User: Which surface does the binder cover on this Hsp20/alpha crystallin family protein from a Deltaproteobacteria bacterium?

Target: MAKPSDEREVKIYRVERSFQGYLDRALGEEKVREPLVDIYETKERVRIEVELPGVKRDEIEAYVIKDKVFVRGYKREEFYLEVGEEKRKFICLEREFGEYYREIEMPVPCNTAQGRARLEDGVLVIEFPKVEDRRGQRRDIKIE

Starting minibinder: SRPIAEFSAFIARTDPEILREHGRNALRMNPTPAYRRRVVDLLRQIAREFGNPGALALADYLEQ

The two are predicted to dock like this:
Amino acid sequence: MAKPSDEREVKIYRVERSFQGYLDRALGEEKVREPLVDIYETKERVRIEVELPGVKRDEIEAYVIKDKVFVRGYKREEFYLEVGEEKRKFICLEREFGEYYREIEMPVPCNTAQGRARLEDGVLVIEFPKVEDRRGQRRDIKIE
Amino acid sequence: SRPIAEFSAFIARTDPEILREHGRNALRMNPTPAYRRRVVDLLRQIAREFGNPGALALADYLEQ
Repeated sequence: MAKPSDEREVKIYRVERSFQGYLDRALGEEKVREPLVDIYETKERVRIEVELPGVKRDEIEAYVIKDKVFVRGYKREEFYLEVGEEKRKFICLEREFGEYYREIEMPVPCNTAQGRARLEDGVLVIEFPKVEDRRGQRRDIKIE
Repeated sequence: SRPIAEFSAFIARTDPEILREHGRNALRMNPTPAYRRRVVDLLRQIAREFGNPGALALADYLEQ
């Protein structure tokens, strides 16, 4: 009976609580809206996937400072907008809206000047080639 | 007070330039004078209780 091989490297990336997350907990508040994030790498790239369902491209800001990526989004609650002539009886109200914010540490040095982002099916996909980084510069990431 | 101690540790290990960006973003998301005061007061509490110069510096920065 062969045991599982240790030759496969399993990289487990812990995403540290953000500044806002620490601040909210320290203030005794529970309303930190941090989108869920997957981070993975290939041989040549780092990819960051941020869940932002219902957030429009114009309501997302993404940028990098040093080796940290910042993502802000605003999820507008549209039921306060007029909905024709029909009136609504609310049975359950569980959806969350408002400001979304996440800070993401890059796992390895990347070329931040060549970062790209796109919004696909409610997921913001941010991608960087691996190379030497250029620390100390804020670089806005265009969302396509 | 465990959340406050954890926040102090996070501040102590974080680059001051990054802390300033974090603080600016927090106040942009909640742009009321009352919230700003709560944040500044907490940071000053952290500076006093944990001897955290980074927290004091951030409090001074955000109060400006």

Expert: It covers a target helix bearing F19, Y22, L23 and L27, and a neighbouring strand surface that includes Y63, F70, Y101 and E103. All structures and binding outcomes here are computed, not measured.

User: The first round tries F10->Y in binder helix 1. What happens?

Expert: The edit is predicted to be neutral. Tyrosine keeps the ring's contacts with target F19 and Y22 but loses E16. The pose shifts, breaking the salt bridges to target K66 and forming one to E77. The starting design remains the template, the best so far.

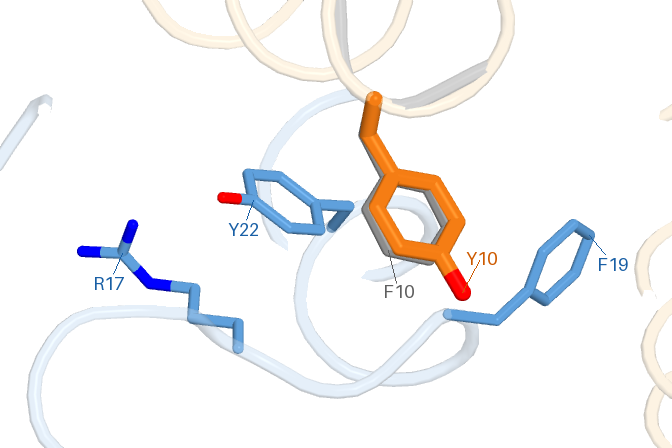
F10->Y near target R17, F19 and Y22, with the old binder overlaid on the new pose (old side chain gray, new orange, target blue). Dashes in these pictures mark polar contacts in a single prediction; the text counts only contacts that most of the models share.

User: What about F10->Y with G23->A in helix 2?

Expert: The pair is also neutral in silico and is not kept. Tyrosine again loses target E16, while alanine, like glycine, only grazes target F19.

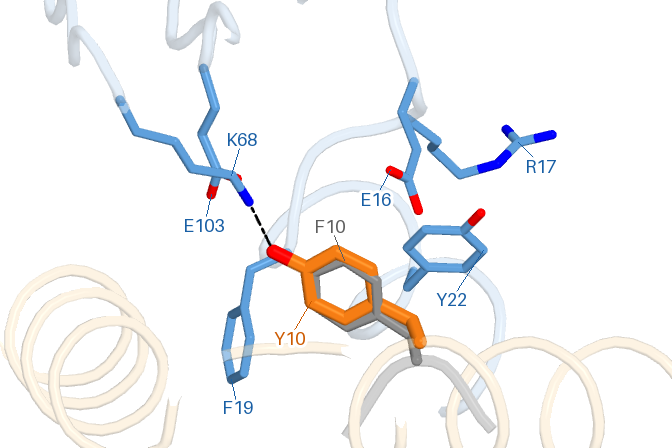
F10->Y with target E16, F19, Y22 and K68.

User: And H22->S with M29->L, both in helix 2?

Expert: This design outperforms the template by a wide margin in silico and replaces it. Serine gives up histidine's contact with target F70 but retains F19 and the hydrogen bond to E103. Leucine trades target Q20 for V32, keeping E99 and Y101. A compact polar group and a branched hydrophobic one may fit better, though neither edit can be credited alone.

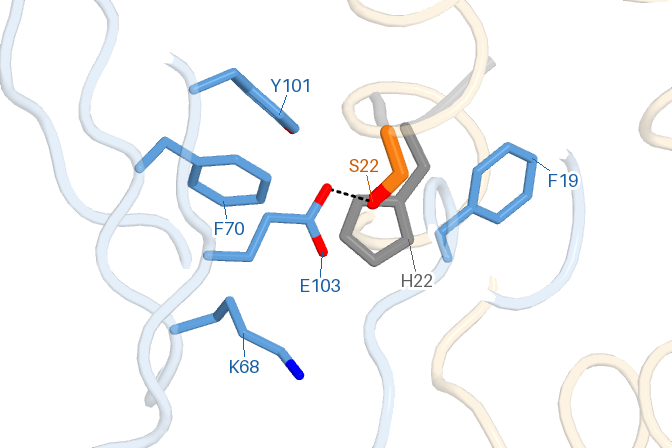
H22->S with target F19, F70, Y101 and E103.

User: How does R13->P, in helix 1, fare?

Expert: It is predicted to be deleterious. Arginine forms a salt bridge with target E16 and a hydrogen bond with Y22. Proline can supply neither, which probably explains the decline.

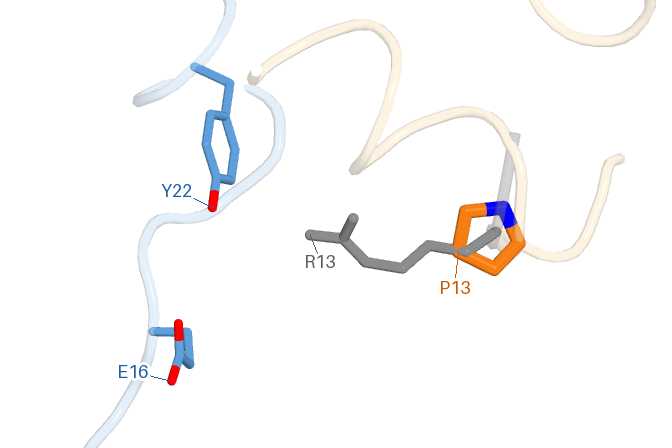
R13->P with target E16 and Y22.

User: Suppose F10->Y comes with R28->Q in helix 2?

Expert: The predicted effect is neutral, so the template stays. Tyrosine adds a hydrogen bond to target K68. Glutamine swaps an unfavorable charge pairing with target R72 for a hydrogen bond, but forfeits the salt bridge to E61. These gains and losses may cancel.

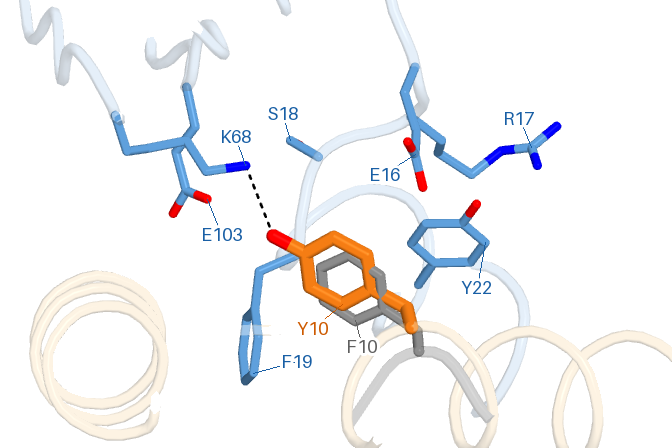
F10->Y with target F19, Y22 and K68.

User: What does E21->R do in helix 2?

Expert: It underperforms heavily in silico. Glutamate hydrogen-bonds to target Y63 and lies against I65 and F70, whereas arginine finds no stable partner. The pose shifts and binder D15 loses target K66, suggesting that the glutamate helps anchor this region.

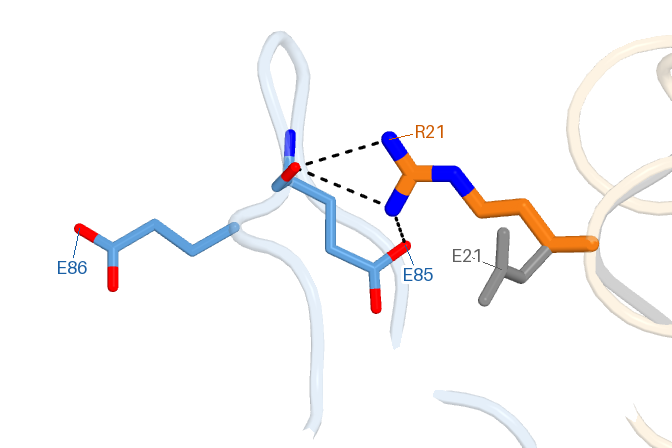
E21->R near target E85 and E86, with the old binder overlaid on the new pose.

User: And S22->N together with R38->D in helix 3?

Expert: Together they are predicted to be strongly deleterious. Asparagine still touches target F19 but misses the bond to E103. Aspartate loses arginine's hydrogen bond to the target L27 backbone and its salt bridge with E29, a charge it would tend to repel. Either edit could be responsible.

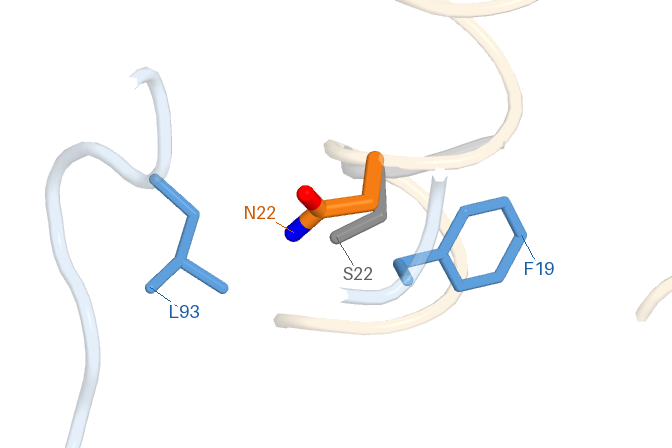
S22->N near target F19 and L93, with the old binder overlaid on the new pose.

User: What about D15->E, in the loop before helix 2, with E17->R in that helix?

Expert: The pair falls far short of the template in silico. Both original acids form salt bridges with target K66. Now the longer glutamate touches K66 without bridging, and arginine merely brushes target I65. Losing this charge pairing is a likely cause.

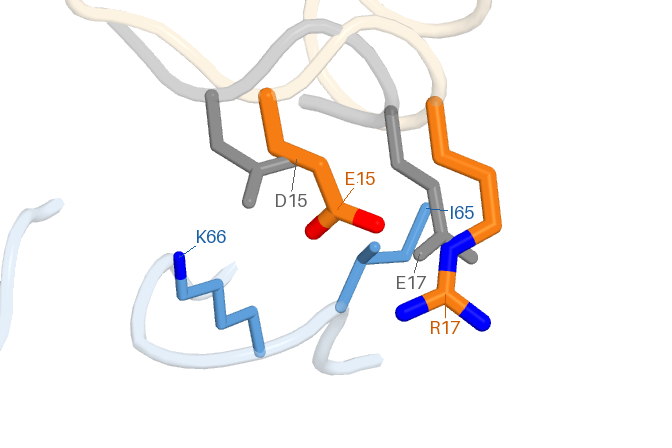
D15->E and E17->R with target I65 and K66.

User: What comes of L29->A?

Expert: It underperforms in silico. Leucine nestles against target V32, E99 and Y101, while alanine hardly reaches E99. The site appears to reward a larger nonpolar side chain.

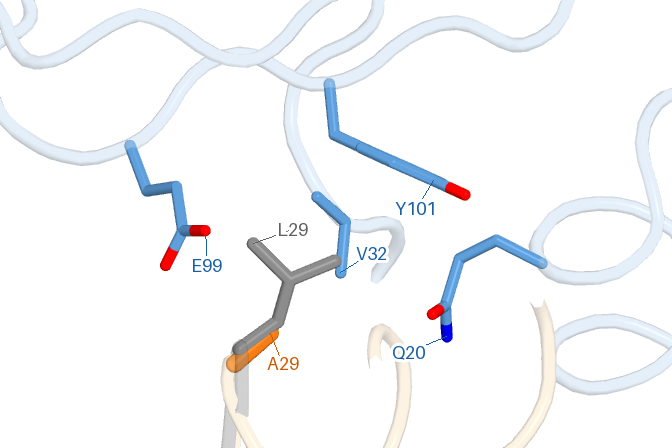
L29->A with target Q20, V32, E99 and Y101.

User: And I18->D with G23->V, both in helix 2?

Expert: The prediction is strongly deleterious. Isoleucine rests against target K68, but aspartate holds no lasting contact despite its complementary charge. Valine presses on target F19, the pose moves, and binder D15 loses K66. Lost nonpolar contact, crowding or both may be at work.

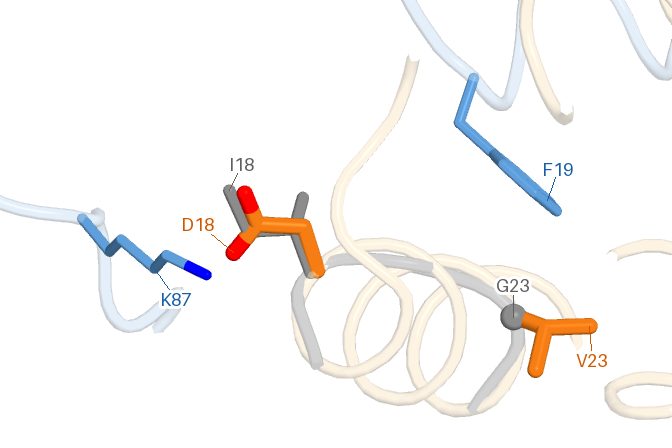
I18->D and G23->V near target F19 and K87, with the old binder overlaid on the new pose.

User: How about A26->V in helix 2?

Expert: It underperforms by a large margin in silico. Alanine skims target F19, Q20 and L23. Valine contacts them more fully, but binder R28 loses target E61 and R72. The space may be too tight for a branched side chain.

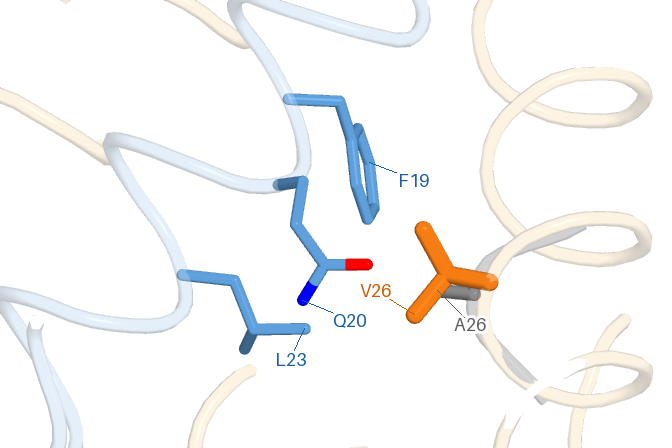
A26->V with target F19, Q20 and L23, the old binder overlaid on the new pose.

User: What happens with N25->F, also in helix 2?

Expert: It is predicted to be highly deleterious. Asparagine hydrogen-bonds to target Y63 and Y101. Phenylalanine leans against R72 and Y101 but cannot make those bonds, which seem to matter more than added bulk.

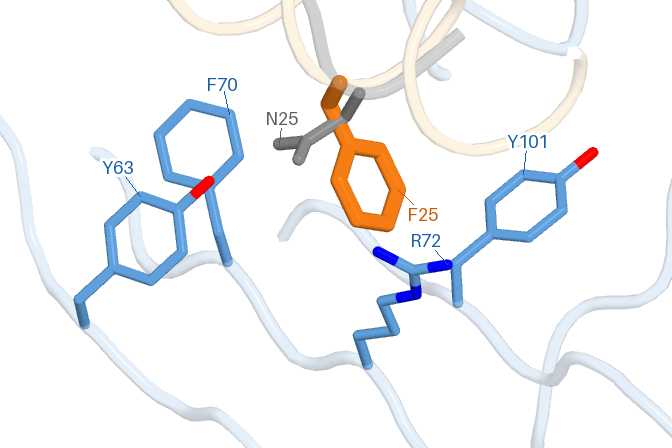
N25->F with target Y63, F70, R72 and Y101.

User: And N25->I?

Expert: This too underperforms sharply in silico. Isoleucine touches target F70 and Y101, again without the hydrogen bonds. Both results suggest that the tyrosine hydroxyls need a polar partner.

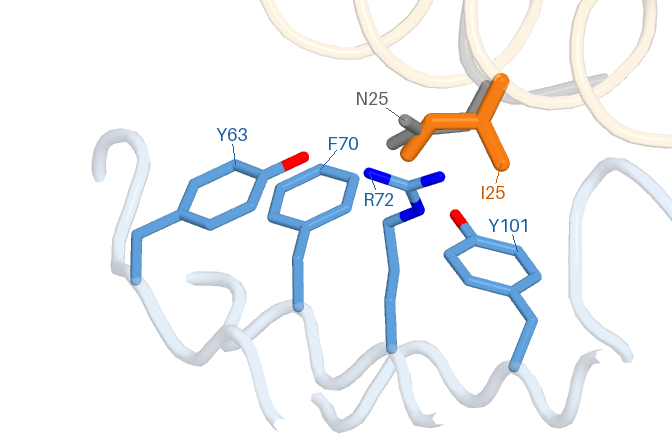
N25->I with target Y63, F70, R72 and Y101.

User: What does F10->Y do alone on the current template?

Expert: Here it is predicted to be beneficial, and it joins the template. The ring keeps target F19 and Y22 and now reaches E16, which tyrosine misses in the neutral rounds. That contact may help, and the benefit seems to depend on the rest of the binder.

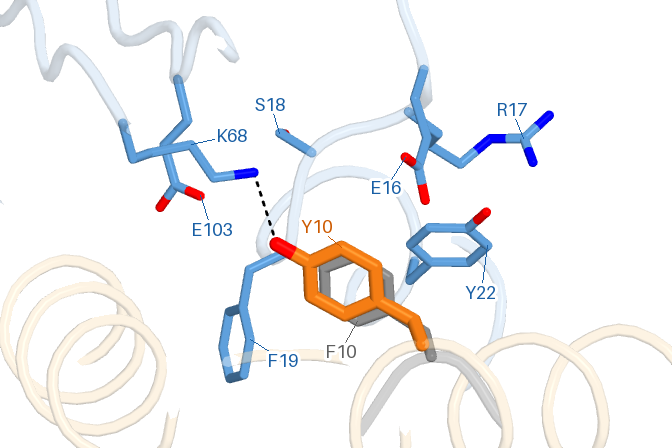
F10->Y with target E16, F19, Y22 and K68.

User: Then Y10->L?

Expert: Leucine underperforms in silico. It retains target F19 and Y22 but not E16, and binder R13 loses its hydrogen bond to Y22. An aromatic ring probably fills this space better.

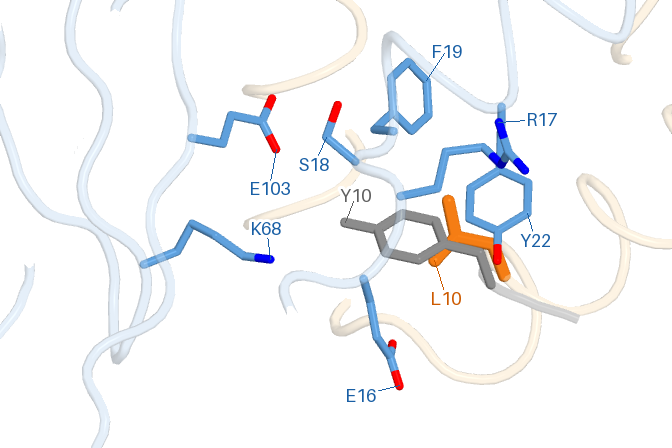
Y10->L with target E16, F19 and Y22.

User: What about D60->A in helix 4?

Expert: It is predicted to be neutral and is not carried forward. Neither side chain engages the target consistently, so little change is unsurprising.

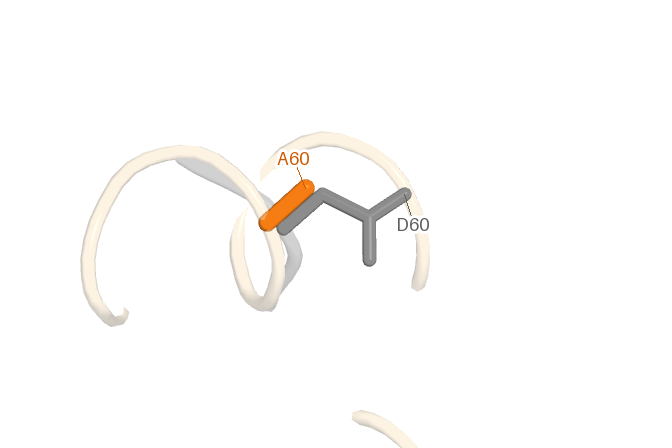
D60->A, with no target residue close enough to draw.

User: And E17->K with E21->F?

Expert: A strongly deleterious effect is predicted. Lysine loses target I65 and the salt bridge to K66, whose charge it shares. Phenylalanine preserves contact with target Y63, I65 and F70, but not the hydrogen bond to Y63. Both polar losses may contribute.

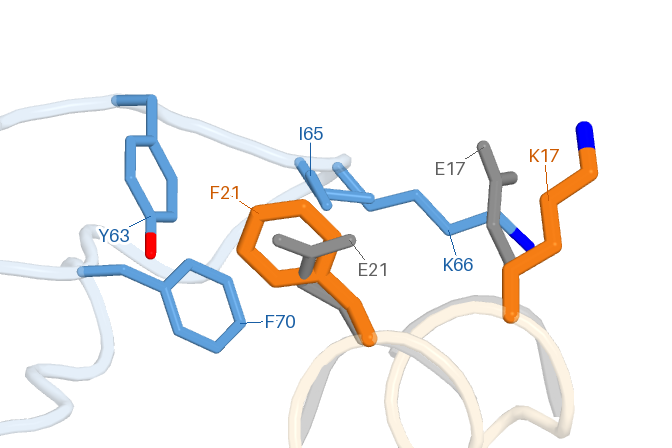
E17->K and E21->F with target Y63, I65, K66 and F70.

User: How does S22->G fare?

Expert: It underperforms markedly in silico. Serine touches target F19 and hydrogen-bonds to E103, while glycine makes only faint contacts. The missing hydroxyl is a plausible cause, and glycine may also loosen the helix.

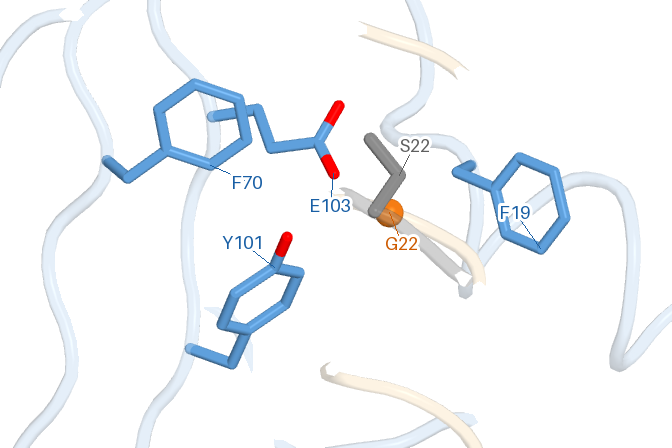
S22->G with target F19, F70, Y101 and E103.

User: Which design comes out best overall?

Expert: The template carrying F10->Y, H22->S and M29->L far outperforms the starting design in silico, with a confidently predicted interface.

Final minibinder: SRPIAEFSAYIARTDPEILRESGRNALRLNPTPAYRRRVVDLLRQIAREFGNPGALALADYLEQ

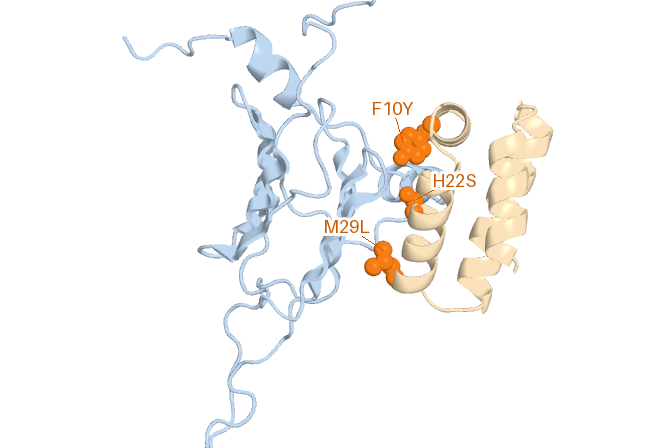
The final complex, with the target pale blue, the binder pale orange and the changed side chains as orange spheres.

User: So what does this target want from a binder?

Expert: The predictions favor nonpolar cover for the target helix and well-placed polar groups along the strands. Binder F7, L19, V39, L42 and L58 cover the helix, though no round varies them. Position 10 favors an aromatic ring beside target F19 and Y22, with tyrosine ahead in the final setting. Leucine suits position 29, against target V32 and Y101, and position 26 does better with alanine than valine.

Among polar residues, the predictions favor binder R13 for target E16, E21 for Y63, S22 for E103, and N25 for Y63 and Y101. Paired edits give less direct support for keeping binder D15 and E17 beside target K66, R38 beside E29, isoleucine at 18 and a small residue at 23.

They disfavor reversing charges at these sites, crowding target F19, and trading hydrogen bonds to the target's tyrosines for hydrophobic bulk.